# Side-chain choices in a minibinder for methyltransferase H

How can a binder cover greasy side chains while also accommodating the charged ones beside them? This site on ribosomal RNA large subunit methyltransferase H from Desulfotalea psychrophila poses that problem, mixing aromatic and aliphatic residues with glutamates, lysines and arginines.

Target sequence: MKHEILLLGKIKDSFIAEGVEEYLKRLQHYTKVELRYLKGKGKKGALLSTEQEGELLLANVPANAFVVALDVQGKNLSSEGLAEQVINWENTGTRSVCYLIGGPLGLSPSLLARADLRLSFSKMTFTHDMVRLLLVEQLYRAYTIKAGEKYHK

Starting 83-residue minibinder: MSEEERRDAFVRRLAGQLDLPPDDQERLISVLQRIFRPRPGAENFVEEVVEQMKSFSPEQKSSFIDTLEHFVEVMEARRRRNR

In silico complex, binder last:
């Protein structure tokens, strides 16, 4: 099973970027995880609309992928709940999971309609750098729970 | 006042804004100080973390402190490997 995380723009905070790299490294022991940075700019650097961002993200979703949208109005899964979701993907033969993180204005209605799961870490918006870190940390935690390993001391 | 004392005062002032139970407040202060140790210019990260936490329920605040503690442990282990 492969996880692909589609991002609009690079992580700006270098400390967060280091954290993301470390969790990705740790995740390689359990599964394939890839970050894909998409250019979130329109022609000549113009900002994309929410609809244009959604089109860019959807155009890059792998064929037949299970789509997770990170959405403040989504389902708030516990760490155990996310581990159960990973187990369910394995048990149903899911080969590809694609995570969509929108820009500062959120996710387009068409992107949300495509999502197979709308996932929330909090009802309030984290910064986009923090959401990226939280996603990889939560995936790592889910895989350690699934493996019966304690990542907490 | 030393740089370390200024950072400690800064972290304590920001954590004080969250109205946490005393044990959780000391946990948060400790984790935020450990973030500063390897990165003296982490003020923006600390400010952003505290600002986001203002909107959390008490349960969400406690859970997020746990996440920060794990993150710091991961980053400290990374630094030890890179020596």
């Amino acid at each position: 099973m492969k996880h692909e995380i589609l991002l609009l723009g690079k992580i700006k905070d270098s400390f967060i970027a280091e954290g993301v790299e470390e969790y990705l490294k740790r995740l390689q022991h359990y599964t394939k995880v890839e970050l894909r940075y998409l250019k979130g700019k329109g022609k000549k650097g113009a900002l994309l609309s929410t609809e244009q961002e959604g089109e860019l993200l959807l155009a890059n979703v792998p064929a037949n992928a299970f789509v997770v949208a990170l959405d403040v109005q989504g389902k708030n899964l516990s760490s155990e709940g996310l581990a159960e979701q990973v187990i369910n993907w394995e048990n149903t033969g899911t080969r590809s999971v694609c995570y969509l993180i929108g820009g500062p204005l959120g996710l387009s209605p068409s992107l949300l309609a495509r999502a197979d799961l709308r996932l929330s870490f909090s009802k309030m918006t984290f910064t986009h750098d923090m959401v990226r870190l939280l996603l990889v940390e939560q995936l790592y935690r889910a895989y350690t729970i699934k493996a019966g390993e304690k990542y907490h001391k | 006042m030393s740089e370390e004392e200024r950072r400690d005062a800064f972290v304590r002032r920001l954590a004080g804004q969250l109205d946490l139970p005393p044990d959780d407040q000391e946990r948060l202060i400790s984790v935020l100080q450990r973030i500063f140790r390897p990165r003296p210019g982490a003020e923006n990260f600390v400010e952003e973390v505290v600002e986001q936490m203002k909107s959390f329920s008490p349960e969400q605040k406690s859970s997020f402190i746990d996440t920060l503690e794990h993150f710091v442990e991961v980053m400290e282990a990374r630094r030890r490997r890179n020596r």

None of these binders has been made or tested; structures and outcomes alike are computed. Each mutant is compared with the parent sequence, the best design up to that point. Residues belong to the binder unless identified as the target's.

## Gln60 to Leu, Arg81 to His

In helix 4, Gln60 grazes target Asn76, and Arg81 pairs with target Glu22 near the target's Lys25 and Arg26. How would these changes affect the interaction?

Prediction: They would weaken it. Leu60 and His81 make only glancing contacts. Losing the salt bridge may cost more than relieving the repulsion between positive charges returns.

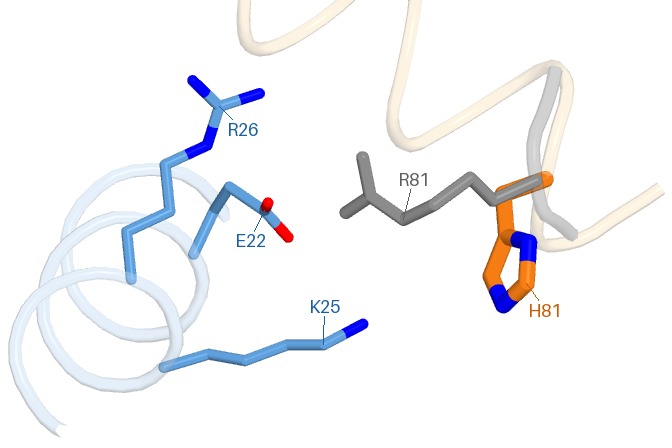
Arg81 to His near target Glu22, Lys25 and Arg26, with the old side chain gray, the new orange and target residues blue. Dashes in these pictures mark polar contacts in a single prediction; the text counts only contacts that most of the models share.

## Arg39 to Lys, Phe71 to Ile

Loop residue Arg39 rests on target Phe15, and Phe71 in helix 4 meets target Phe15, Tyr23 and Leu133. If built, would this mutant outbind the parent sequence?

Prediction: Most likely, yes, and both changes carry forward. Lys39 hydrogen-bonds to target Ser14. Ile71 keeps the ring's partners and adds target Glu137, suggesting that a compact branched group fits well.

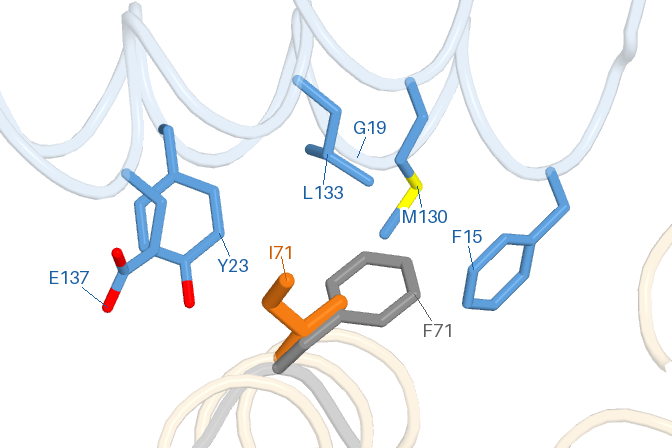
Phe71 to Ile among target Phe15, Tyr23, Leu133 and Glu137.

## Glu48 to Val, Gln52 to Ser, His70 to Trp

In helix 3, Glu48 brushes target Thr127 and Gln52 lies against target Phe126. His70 in helix 4 hydrogen-bonds to the backbone of target Tyr151. Is binding gained or reduced?

Prediction: Reduced. Val48 settles against target Thr127, but Ser52 loses target Phe126, and Trp70 contacts target Tyr151 and His152 without the hydrogen bond. Those losses may outweigh the added packing.

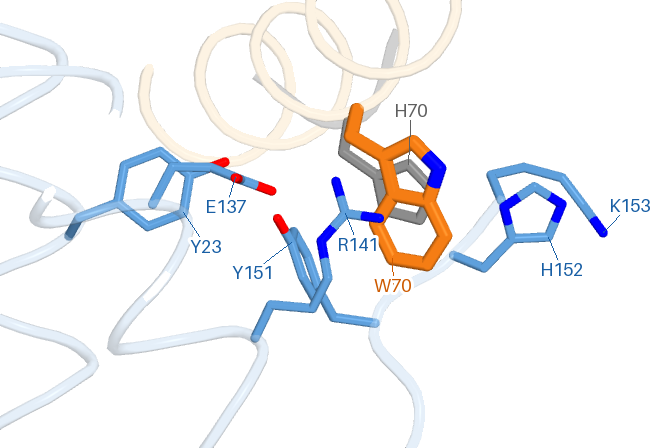
His70 to Trp beside target Tyr151 and His152.

## Gln52 to Tyr, Met75 to Phe

Gln52 touches target Phe126, while Met75 in helix 4 covers target Phe15, Glu18 and Gly19. What would two aromatic replacements do to the interaction?

Prediction: They likely wouldn't change it, so neither is kept. Tyr52 adds target Met130 and a backbone hydrogen bond to target Thr127; Phe75 keeps methionine's partners. Ile71 and Val74 lose some packing, perhaps cancelling the gains.

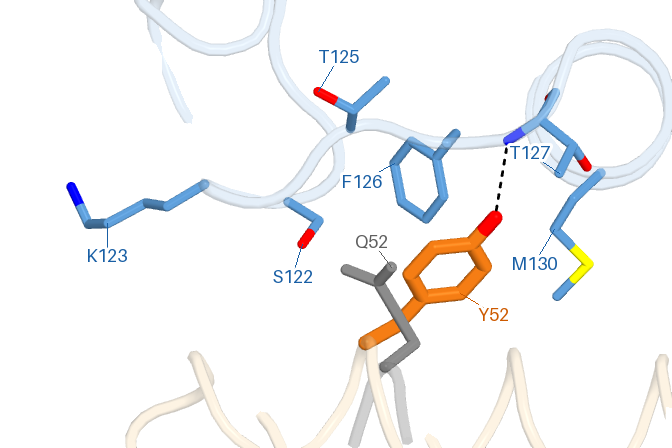
Gln52 to Tyr near target Phe126, Thr127 and Met130.

## Arg7 to Tyr, Glu43 to Arg, Ile71 to Phe

Arg7 (helix 1) and Glu43 (helix 3) make no lasting target contact; Ile71 sits among target Phe15, Tyr23, Leu133 and Glu137. Would this mutant beat the parent sequence?

Prediction: Probably not; it would fall short. Tyr7 and Arg43 stay off the interface, Phe71 trades target Glu137 for Gly19, and Met75 loses target Phe15. The ring is the likeliest cause, though it is not tested alone.

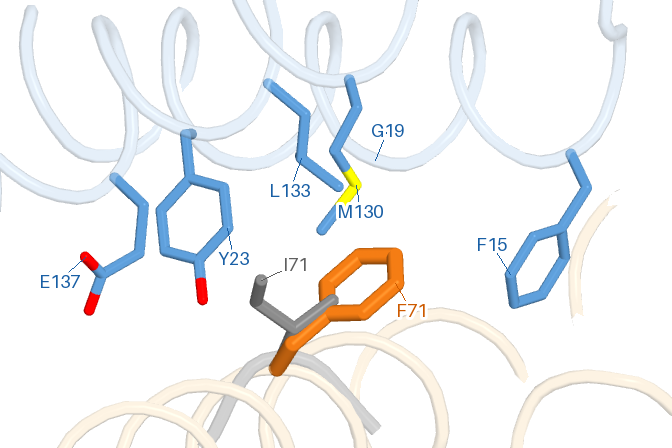
Ile71 to Phe among target Phe15, Gly19, Tyr23 and Leu133.

## Ser55 to Trp, Arg78 to Asn

Ser55 in helix 3 has no steady target partner, whereas Arg78 in helix 4 forms salt bridges with target Glu21 and Glu22. Does binding rise or fall?

Prediction: Neither, and the parent sequence stays. Trp55 reaches target Met124 and Asn78 hydrogen-bonds to target Lys25, possibly offsetting the lost bridges.

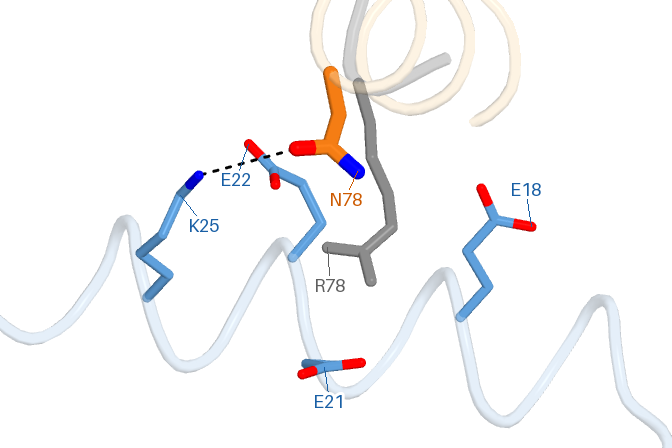
Arg78 to Asn near target Glu21, Glu22 and Lys25.

## Lys39 to Gln, Met75 to Lys

Lys39 hydrogen-bonds to target Ser14, and Met75 lies over target Phe15, Glu18 and Gly19. How would the interaction respond?

Prediction: It would weaken. Gln39 keeps the hydrogen bond and Lys75 pairs with target Glu18, but the binder shifts, separating His70 from target Tyr151 and Asp66 from target Arg141. The new salt bridge apparently cannot repay those losses.

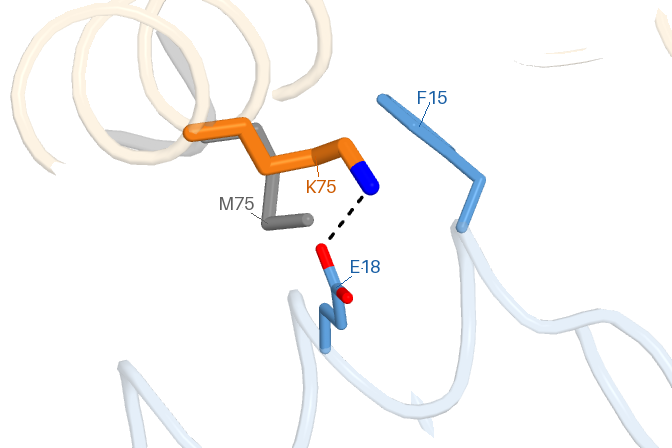
Met75 to Lys near target Phe15 and Glu18, with the old binder overlaid on the new pose.

## Asn44 to His, Phe56 to Met, Gln60 to Asp

Asn44 (helix 3), Phe56 (a loop) and Gln60 all lack steady target contacts. Would this mutant bind better than the parent sequence?

Prediction: Most likely, yes, and all three changes are kept. His44 stays off the target, Asp60 skims target Ser122, and Met56 lies against target Phe126. Flexible methionine reaching that ring is a plausible explanation, but its share cannot be separated.

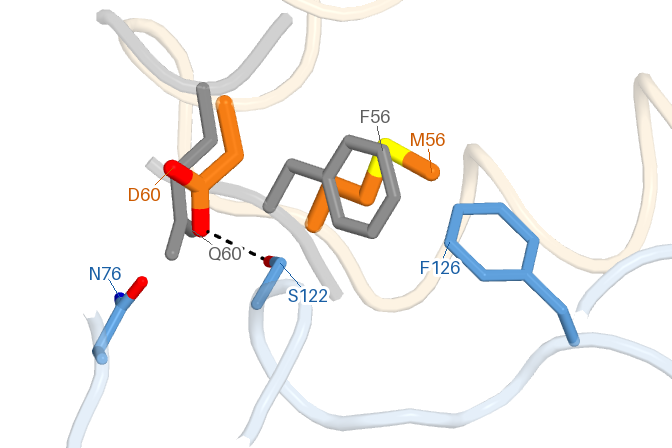
Phe56 to Met and Gln60 to Asp near target Asn76, Ser122 and Phe126.

## Pro38 to Val, Gly41 to Ser

Neither Pro38 in helix 2 nor Gly41 in the following loop holds a target contact. Is binding gained or reduced?

Prediction: Gained, and both changes carry forward. Val38 has no steady contact and Ser41 only grazes target Ser14, but Lys39 exchanges its hydrogen bond for a salt bridge with target Glu18. The benefit may come indirectly, through loop shape.

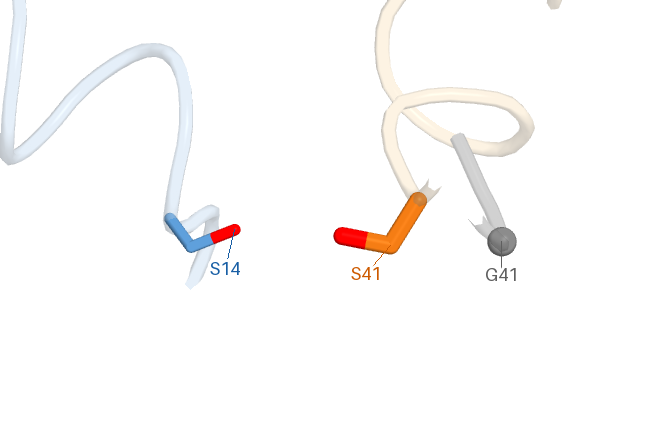
Gly41 to Ser beside target Ser14, with the old binder overlaid on the new pose.

## Asp60 to Met, Met75 to Glu

Asp60 now rests on target Met124, and Met75 still covers target Phe15, Glu18 and Gly19. How would these changes alter the interaction?

Prediction: They would weaken it greatly. Met60 makes only light contact, while Glu75 places negative charge beside target Glu18. Repulsion, plus the cost of stripping water from a carboxylate, is the likely problem.

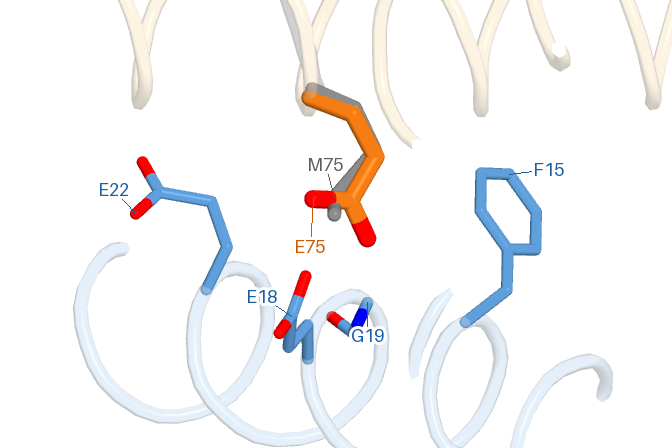
Met75 to Glu against target Phe15, Glu18 and Gly19.

## Lys39 to His, His70 to Tyr, Arg78 to Val

Lys39 pairs with target Glu18, Arg78 with target Glu18 and Glu21, and His70 bonds to the backbone of target Tyr151. If made, would this mutant outperform the parent sequence?

Prediction: Probably not; it would fall far short. The binder shifts, with His39 hydrogen-bonding to target Ser14 and Tyr70 to target Glu137, Gln138 and Arg141. Val78 touches target Glu22 and Tyr23. These contacts seem poor compensation for the lost salt bridges and lost packing against target Phe126 and Met130.

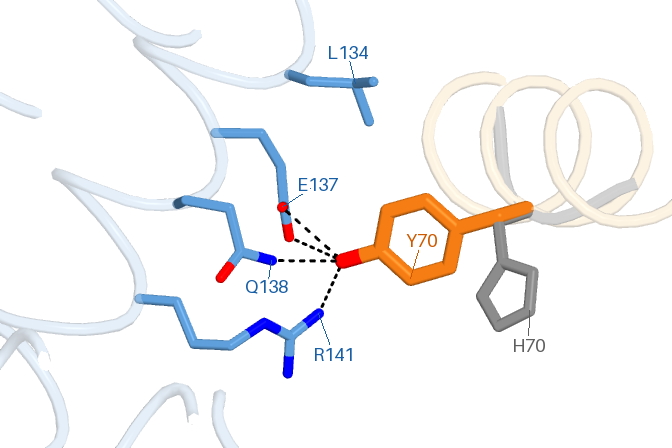
His70 to Tyr near target Glu137, Gln138 and Arg141, with the old binder overlaid on the new pose.

## Lys39 to Gly, Ser55 to Val, Val74 to His

Lys39 engages target Phe15 and Glu18, Ser55 brushes target Met124, and Val74 in helix 4 meets target Glu22, Tyr23 and Arg26. Does binding grow or shrink?

Prediction: It shrinks, although Val55 contacts target Met124 and His74 hydrogen-bonds to target Tyr23 and Arg26. Gly39 forfeits the salt bridge and may loosen the loop.

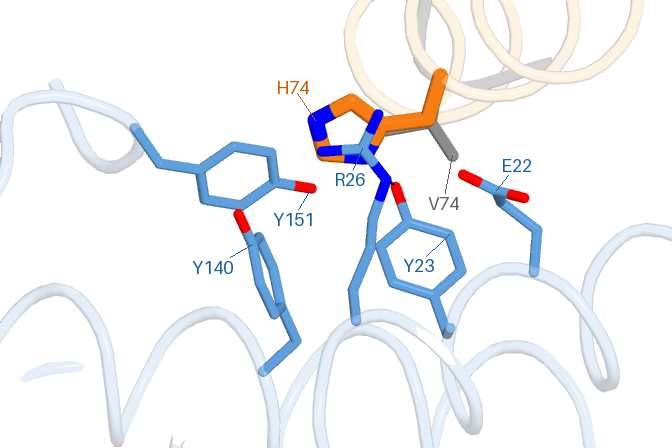
Val74 to His among target Tyr23, Arg26, Tyr140 and Tyr151.

## Phe45 to Ile, Ile71 to Tyr, Arg78 to Tyr

Phe45 in helix 3 covers target Asp13, Phe15, Ile16 and Met130. Ile71 also meets target Phe15, and Arg78 bridges target Glu18 and Glu21. What would happen to the interaction?

Prediction: It would weaken sharply. No reliable binding arrangement emerges, so contacts cannot explain the result. Disrupted hydrophobic packing and lost charge pairing are both possibilities.

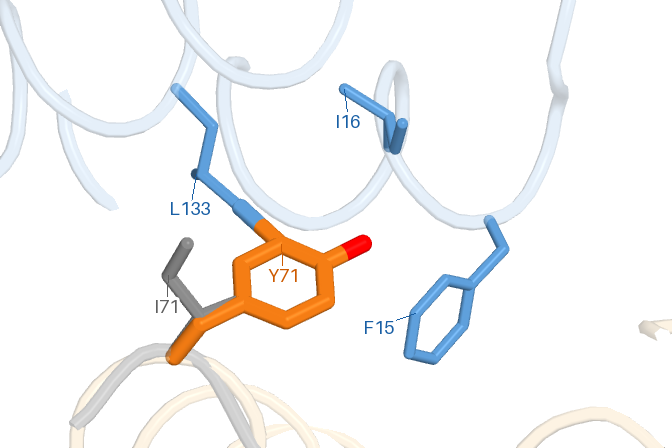
Ile71 to Tyr with target Phe15, Ile16 and Leu133, the old binder overlaid on the new pose.

## Phe45 to Arg, Ile71 to Asp

Between them, Phe45 and Ile71 cover the target's Phe15, Ile16, Tyr23, Met130 and Leu133. Would this mutant beat the parent sequence?

Prediction: Probably not; it would trail far behind. The binder again cannot be placed with confidence. Charged groups presumably suit this greasy patch poorly.

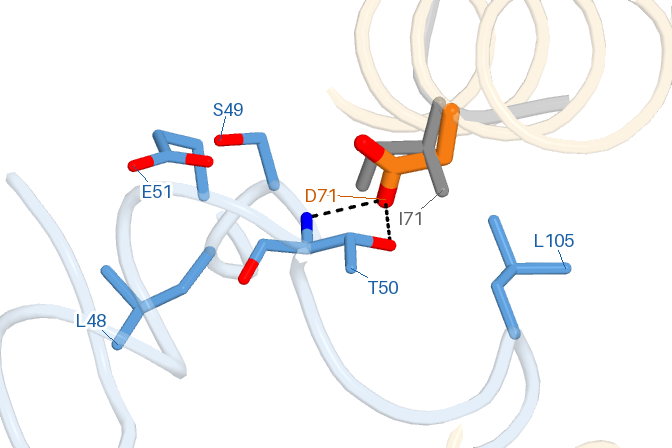
Ile71 to Asp with target Leu48, Ser49, Thr50, Glu51 and Leu105, the old binder overlaid on the new pose.

## Phe45 to Leu, Thr67 to Lys

Phe45 spans target Asp13, Phe15, Ile16 and Met130, while Thr67 in helix 4 skims target Leu134, Glu137 and Arg141. Is binding gained or reduced?

Prediction: Neither; it is about unchanged, and the parent sequence stays. Leu45 keeps every partner except target Met130, and Lys67 remains peripheral. Leucine appears to preserve enough hydrophobic cover.

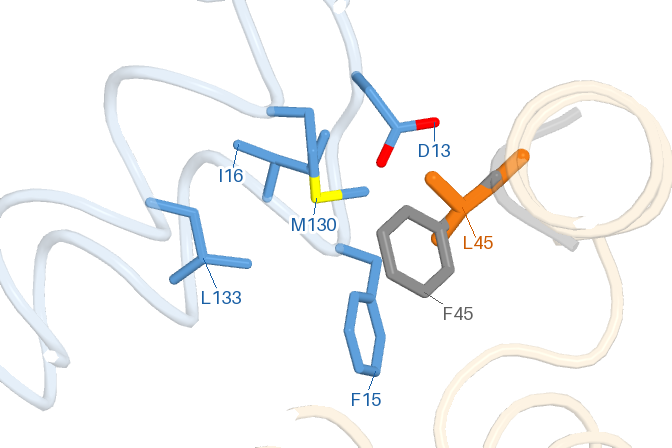
Phe45 to Leu near target Asp13, Phe15, Ile16 and Met130.

## Ser41 to Asn, Asp60 to Met

Ser41 grazes target Ser14, and Asp60 lies against target Met124. How would these changes affect the interaction?

Prediction: They likely wouldn't change it, and neither is kept. Both new side chains touch the target only lightly. Because Met60 is tolerated here, Glu75 probably caused the large loss when those two were combined.

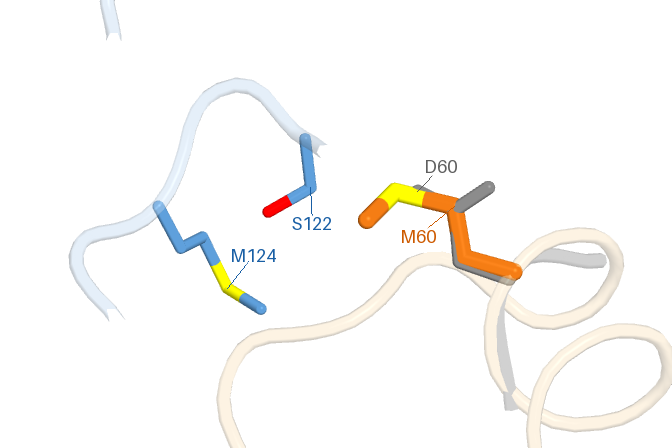
Asp60 to Met beside target Ser122 and Met124.

## What this target wants

The best design is predicted to bind far better than the start. It carries Pro38 to Val, Arg39 to Lys, Gly41 to Ser, Asn44 to His, Phe56 to Met, Gln60 to Asp and Phe71 to Ile.

Final sequence: MSEEERRDAFVRRLAGQLDLPPDDQERLISVLQRIFRVKPSAEHFVEEVVEQMKSMSPEDKSSFIDTLEHIVEVMEARRRRNR

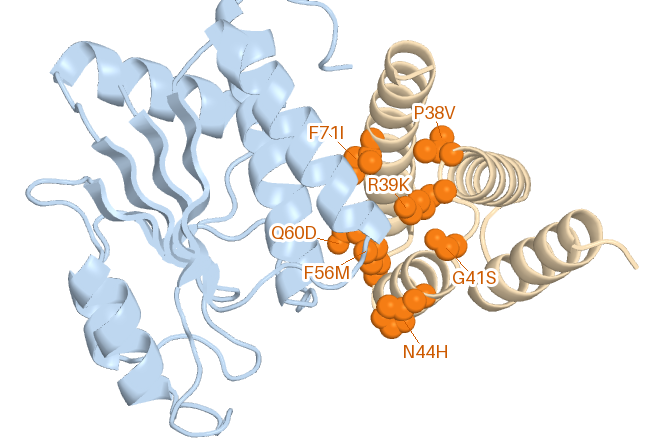
The final complex, with the target pale blue, the binder pale orange and changed side chains as orange spheres.

The predictions favor hydrophobic cover for target Phe15 and its neighbors: Ile35, phenylalanine or leucine at 45, compact isoleucine at 71, and methionine or perhaps phenylalanine at 75. Gln52, Met56 and Phe64 surround target Phe126, and Val74 meets target Tyr23.

Around that core, they favor positive side chains at 39, 78 and 81 facing target Glu18, Glu21 and Glu22, with His70 bonding to the backbone of target Tyr151. Positions 41, 55, 60 and 67 appear more permissive.

Since changes always come in groups, these preferences are inferences. The predictions argue against charge at 45, 71 or 75, and against giving up established packing and salt bridges merely to add hydrogen bonds.